# Designing a minibinder against a Bacteroidales SRPBCC family protein

The target is an SRPBCC family protein from Bacteroidales.

Target sequence: MATFESTVKTITSNEEQVYGTLSDLRNLEQSKHMVPGNTIQDIEFYEDKCHFTVNPIGKIDLSIVDKQPYKLIKLGADNAPIDFHVNIHLNKASDNQTNLHVNAHADIPPMVKMMFGGRMQQFVDQFAEALAGINYK

Starting binder: MNDDEKKKKKEMILPLVLLIIINILAIVILAYQLVQAMNDDDDDDDDKEEKKKRVKRLFRLIEERMEEIDKLFEQIKKLQQ

The two are predicted to dock like this:
């Protein structure tokens, strides 16, 4: 099991606004217009689930598998051959500030971790930074 | 920047963030298949050449997904600037 963890990021919005935005995948439906190329196709969004196809692998589900209001949104892959989770942790910092950090867990072979682990760590921290830069108001 | 412009940027950035997670998951799955392809020790000579082609293709697909993630982050940076 490999674990990648971001640093803590500060968001200038309260935790209700952040959680409300991130906890409903239907807020992301507009991504259909931005899906690149032939590798990822047929994206469909629901409140707690996203379906898509990865060529040549097949159909994959990404789901919210745990919610703790204002504190945690946990994403997981339902029908992937590997355990994959992303945890978005939220902590109230003040009336108008939320601290966010992200960790990702993937059951990947040691060779994959050796080859790609540095890039995966980079992506997880950049992902958290991107989430923190959104205007949630 | 007015409220309509802030909402429009939020609506553009959120899908890009989701696409990054989707691409990361795709890389993890492709990498799993890459290791399986490398460990497939079928003794048939025809399978050796097919194995090499499959390994090479999986590696290229992973690299393409990593490049796509870099592009997605650059798009987000432009919108947040």
């Amino acid at each position: 099991m490999a674990t990648f963890e971001s640093t803590v990021k500060t968001i200038t919005s309260n935790e209700e606004q952040v959680y409300g935005t991130l906890s409903d995948l239907r807020n992301l439906e507009q991504s259909k217009h931005m899906v690149p190329g032939n590798t990822i196709q047929d994206i469909e969004f629901y409140e707690d689930k996203c379906h898509f196809t990865v060529n040549p692998i097949g159909k994959i589900d990404l789901s919210i598998v745990d919610k703790q209001p204002y504190k945690l949104i946990k994403l997981g892959a339902d029908n992937a051959p590997i355990d994959f989770h992303v945890n978005i942790h939220l902590n109230k910092a003040s009336d108008n500030q939320t601290n966010l950090h992200v960790n990702a867990h993937a059951d990947i072979p040691p060779m994959v971790k050796m080859m790609f682990g540095g890039r995966m760590q980079q992506f997880v921290d950049q992902f958290a930074e991107a989430l923190a830069g959104i205007n949630y108001k | 920047m007015n409220d309509d412009e802030k909402k429009k940027k939020k609506e553009m950035i959120l899908p890009l963030v989701l696409l990054i997670i989707i691409n990361i998951l795709a890389i993890v799955i492709l990498a799993y298949q890459l290791v399986q392809a490398m460990n497939d020790d079928d003794d048939d000579d025809d399978d050796k050449e097919e194995k090499k082609k499959r390994v090479k293709r999986l590696f290229r697909l992973i690299e393409e997904r990593m490049e796509e993630i870099d592009k997605l982050f650059e798009q987000i940076k432009k919108l947040q600037q």

All structures and effects on binding described here are computed rather than measured.

## The first helix and its flanks

K6R+M12D+L25M, when placed in the starting design, shifts predicted binding unfavorably, so the starting design remains the template, the best design so far. Binder Met25 keeps leucine's contacts with target Ala77 and Phe84 but trades Ile60 for Leu62, while nearby binder Ile24, Ile29 and Ala31 lose contacts. Binder Asp12 sets a charge against the target's nonpolar Met34, and Arg6 finds no lasting partner. Either disturbed packing or the new acid could explain the loss.

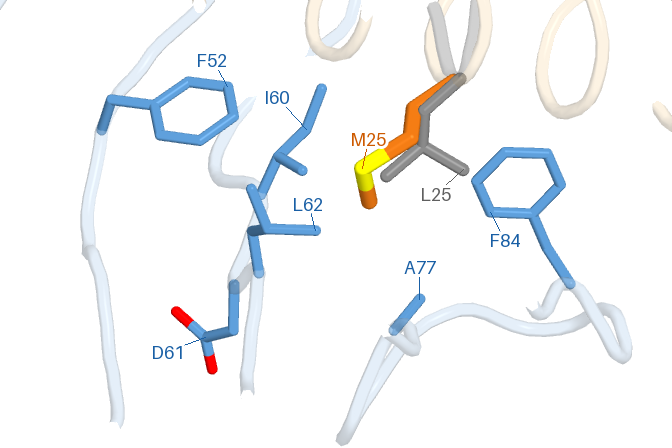
L25M beside target Ile60, Leu62, Ala77 and Phe84, with the old side chain gray, the new one orange and target residues blue. Each close-up shows one of several predicted models, with close polar atoms joined by dashes; the text goes by what most predictions agree on, which may be fewer bonds.

L14Y+Y32K+F73Y: no appreciable change in predicted binding. Binder Tyr14 stays against target Leu28 and Ile134, leaves Thr21 and hydrogen-bonds to the Asn135 backbone. Binder Lys32 replaces ring packing on target Pro81 with a backbone hydrogen bond, and binder Tyr73 leaves target Phe123 and Phe127 for Glu129. New polar contacts may offset lost nonpolar ones. The template stands.

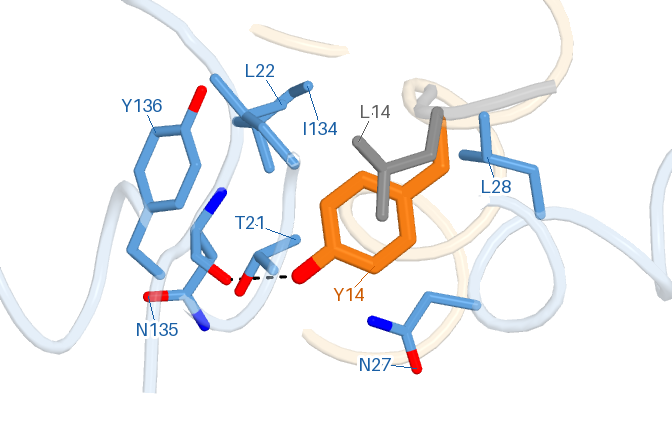
L14Y with target Thr21, Leu28, Ile134 and Asn135.

The P15S+L16W+L61T variant's predicted affinity is higher than the template's, and it becomes the new template. All three positions lose contact: binder Ser15 only grazes the target, Trp16 lets go of target Met34, and Thr61 leaves target Pro56. Elsewhere, binder Ala31 gains target Phe116, binder Val35 gains target Met111, and binder Gln80 bonds to the target's Gly133 backbone. Proline cannot donate a helical hydrogen bond, so its removal may let the helix seat better, although no change is tested alone.

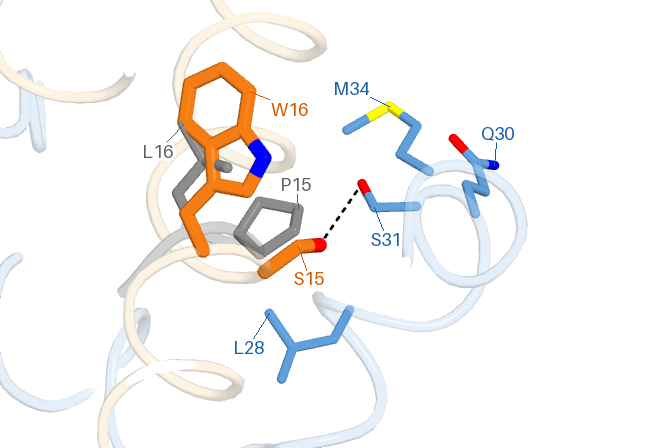
P15S+L16W with target Leu28, Gln30, Ser31 and Met34.

The S15Q+I21V variant shows essentially unchanged binding in the model and is set aside. The longer binder Gln15 reaches the backbone of target Ser31 with a hydrogen bond. Binder Val21, though smaller than isoleucine, retains target Leu62 and Phe127 and adds Phe84. These added contacts bring no net benefit.

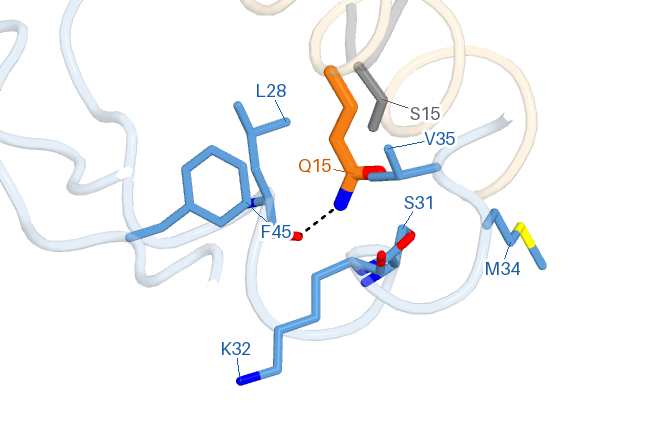
S15Q with target Leu28, Ser31 and Val35.

Adding K6H+L18M+I21M should make predicted binding little different, so the template stays. Binder His6 hydrogen-bonds to the target backbone at Asn135 and Lys137. Binder Met18 exchanges target Cys50 for Leu62, and binder Met21 adds target Phe84 and Val86. This nonpolar surface seems to accept flexible methionines about as readily as branched side chains.

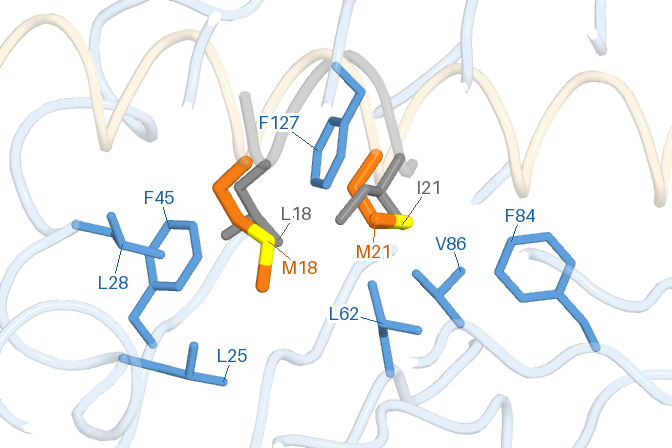
L18M+I21M with target Leu28, Phe45, Leu62, Phe84 and Val86.

## The second helix and the target's loops

K48E+F73L, placed in the template, leaves computed binding about where it was and is not kept. Binder position 48 has no stable target contact with either charge. Binder Leu73 retains target Gln126 but loses Phe123 and Phe127. Binder Ile20 now meets target Phe127, which may compensate for the missing ring.

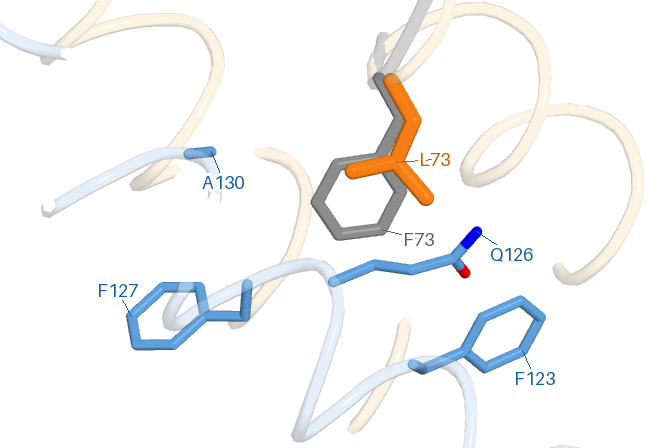
F73L with target Phe123, Gln126 and Phe127.

L14V+I29F+Q80F: a far worse binder by prediction, and the template is retained. Binder Val14 keeps leucine's partners. Binder Ile29 lies against target Ile57 and Pro81, whereas Phe29 leaves that proline and extends among target Ile60, Ala77, Ala80 and Ile82. Binder Phe80 cannot make glutamine's hydrogen bonds to the backbone of target Ala130 and Gly133. Crowding at position 29 and the missing bonds are both plausible causes, which this variant cannot separate.

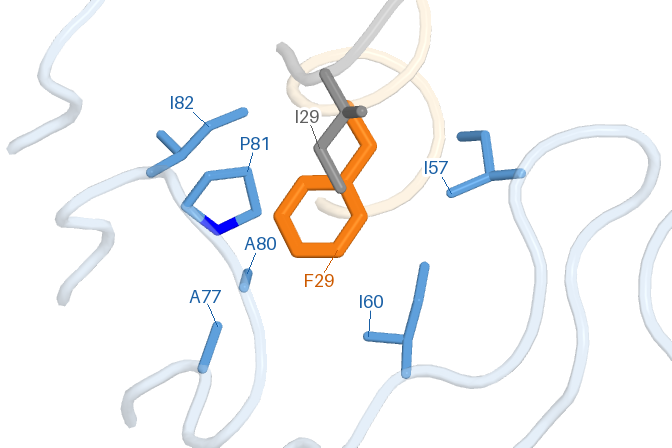
I29F with target Ile57, Ile60, Ala77, Pro81 and Ile82.

## The nonpolar core and its polar rim

Compared with the template, the S15Q+V17L variant has a higher modelled affinity, and both changes are carried forward. Binder Gln15 again bonds to the target's Ser31 backbone and now also touches its Val35. Binder Leu17 keeps valine's contacts with target Phe127 and Leu131 and extends to Ala130. Since S15Q brings no gain alongside I21V, fuller packing by leucine is the likelier explanation, though the pair may act together.

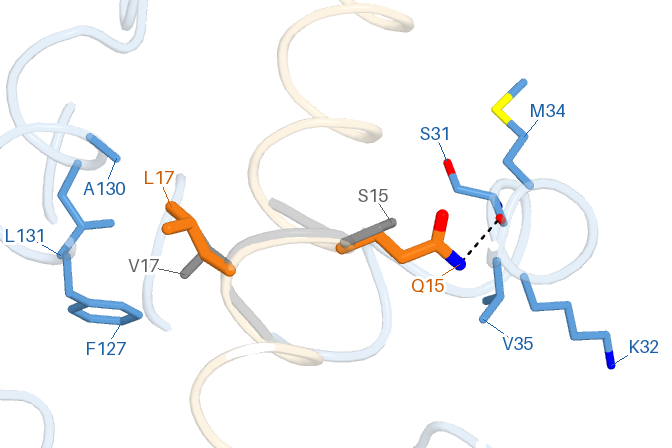
S15Q+V17L with target Ser31, Val35, Phe127, Ala130 and Leu131.

The E11K+I21V variant shows much the same predicted binding as this new template and is not adopted. Binder Glu11 hydrogen-bonds to target Ser31, whereas Lys11 turns to the target's Asn27 backbone. Binder Gln15 likewise moves its bond from target Ser31 to His33, and binder Val21 keeps isoleucine's partners. The rim appears to offer interchangeable polar contacts.

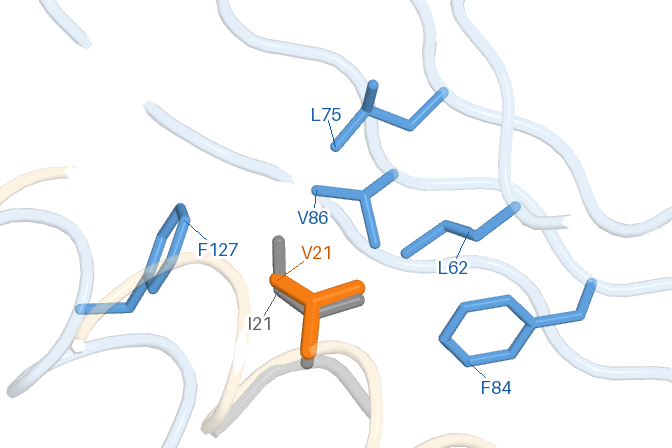
I21V with target Leu62, Phe84 and Phe127.

Adding E11K+I24M is expected to make binding no different, and the template holds. Here binder Lys11 merely brushes the rim, and the bonds to target Ser31 are lost. Binder Met24 stays on target Phe123 but shifts from Phe84 to Met120, an apparently even exchange of nonpolar neighbors.

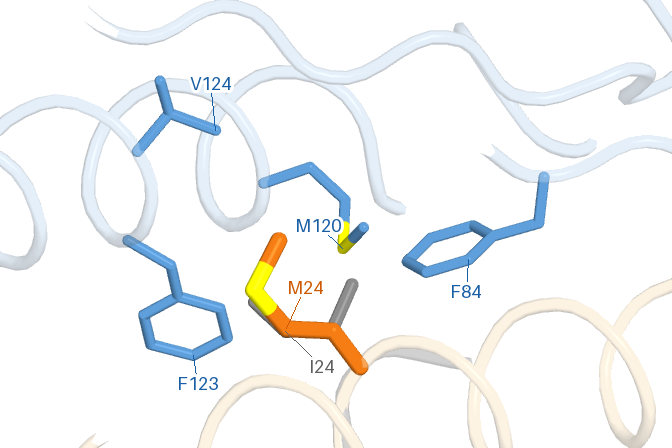
I24M with target Phe84, Met120 and Phe123.

E11K+L18F leaves predicted binding near that of the template, which remains in place. Binder Phe18 keeps leucine's contacts with target Leu28, Phe45 and Cys50 and reaches on to Leu62 and Leu75. Binder Lys11 rests against target Asn27, again with the Ser31 bonds gone. There seems to be room for a ring at position 18, although losses at the rim could mask a benefit.

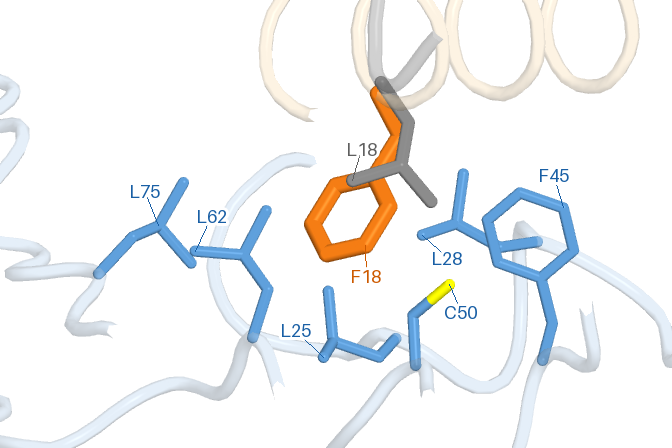
L18F with target Leu28, Phe45, Cys50, Leu62 and Leu75.

E11K+I13T+L18F: no real change in computed binding, and none to the template. Binder Lys11 and Phe18 sit much as before, though the ring no longer reaches target Leu75. Binder Thr13 touches target Ile134 just as isoleucine does, suggesting that a smaller, partly polar branched side chain suffices there.

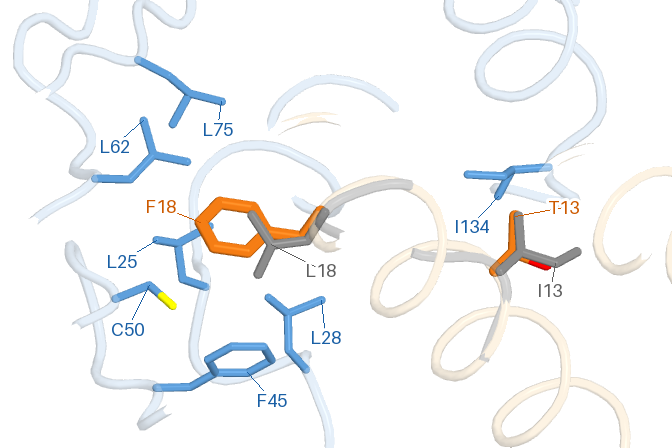
I13T+L18F with target Leu28, Phe45, Cys50 and Ile134.

## Around target Thr39 and Pro56

The R57Y+T61L variant's affinity is predicted to be about the same as the template's, so neither change is kept. Binder Tyr57, like arginine, makes no persistent contact, and binder Leu61 only skims target Thr39, Asn55 and Pro56. Restoring the original leucine costs nothing evident, which suggests that the earlier gain from P15S+L16W+L61T owes more to position 15 or 16.

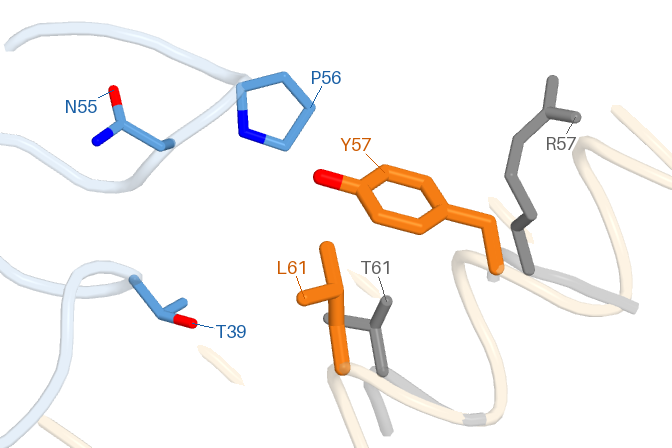
R57Y+T61L with target Thr39, Asn55 and Pro56.

The I21V+R57Y variant shows practically unchanged modelled binding, and the template carries on. This time binder Tyr57 settles against target Pro56, and binder Val21 adds target Leu75 to isoleucine's contacts. Meanwhile, binder Leu19 loses target Pro36 and Ile40, so gains and losses may cancel.

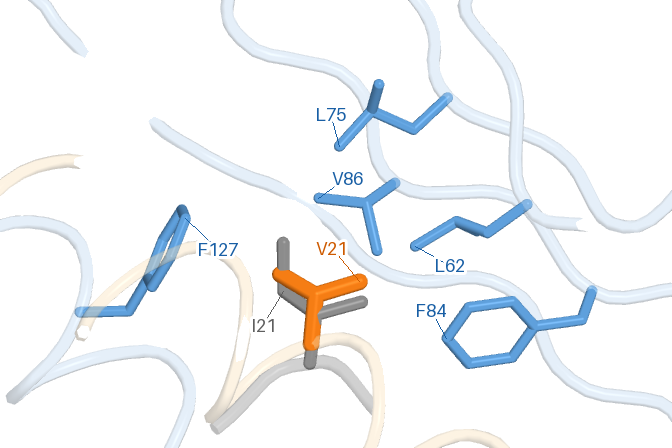
I21V with target Leu62, Leu75, Phe84 and Phe127.

Adding E11K+L18F+N23Y should, by prediction, make little difference to binding, and the changes are dropped. Binder Asn23 lightly touches target Thr39, whereas the larger Tyr23 leans on target Ile40. Binder Lys11 forms a salt bridge with target Glu29, and binder Phe18 adds target Leu25 and Leu62. The extra contacts yield no advantage, perhaps because the bonds to target Ser31 and packing against its Pro36 are lost.

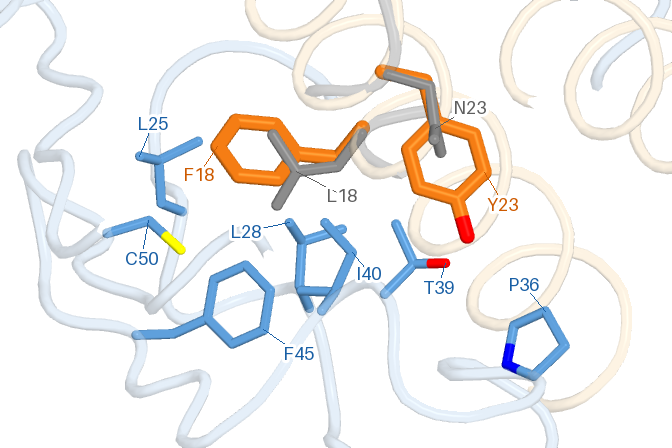
L18F+N23Y with target Leu25, Leu28, Thr39, Ile40 and Phe45.

## Around target Ser31 and Phe127

Q15E+L17F, placed in the template, shifts predicted binding unfavorably and is not retained. Binder Glu15 hydrogen-bonds to target Ser31 and His33 but lacks the amide donor that lets glutamine bond to a backbone carbonyl. Binder Phe17 keeps leucine's partners and adds target Ile134, which binder Lys10 and Leu14 both lose. The ring may displace its neighbors, or the charge may be costly to shield from water.

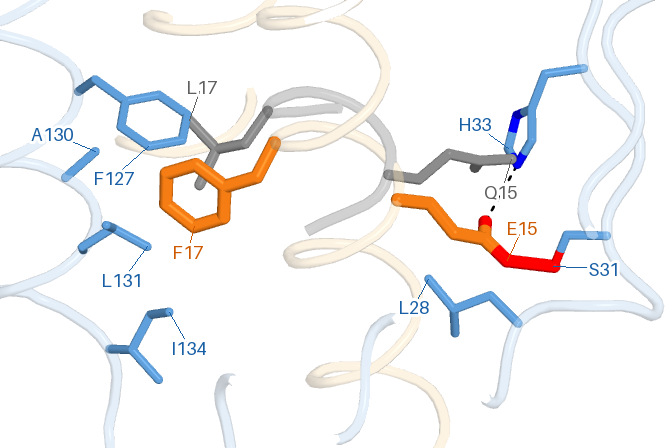
Q15E+L17F with target Ser31, His33, Phe127, Leu131 and Ile134.

## The interface as a whole

The best design overall is the template established by S15Q+V17L. It differs from the start by P15Q+L16W+V17L+L61T and is predicted to bind better, with a confidently modelled interface.

Final binder: MNDDEKKKKKEMILQWLLLIIINILAIVILAYQLVQAMNDDDDDDDDKEEKKKRVKRLFRTIEERMEEIDKLFEQIKKLQQ

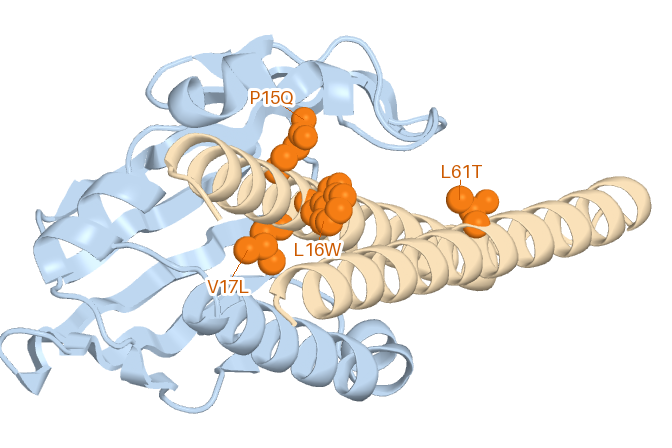
The whole final complex, with the target pale blue, the binder pale orange and the P15Q+L16W+V17L+L61T side chains as orange spheres.

The predictions favor a long nonpolar first helix. Binder Leu17, Leu18, Ile21, Ile24, Leu25 and Ile29 meet a surface that includes target Phe45, Ile57, Leu62, Phe84, Phe123 and Phe127. On the second helix, binder Phe59, Ile62, Met66 and Ile69 cover target Phe116 and Phe123, while binder Asp70 pairs with target Arg119.

The favored combination has leucine at binder position 17 and glutamines, able to bond to the target backbone, at 15 and 80. Positions 18, 21, 24 and 73 tolerate the other nonpolar side chains tried, and positions 11, 57 and 61 appear permissive. Extra contacts alone do not reliably improve predicted binding.

The features to avoid are inferred from grouped changes, so each is only a suspect: proline at binder position 15, acids at 12 or 15, methionine at 25, and phenylalanine at 17 or, especially, at 29 or 80.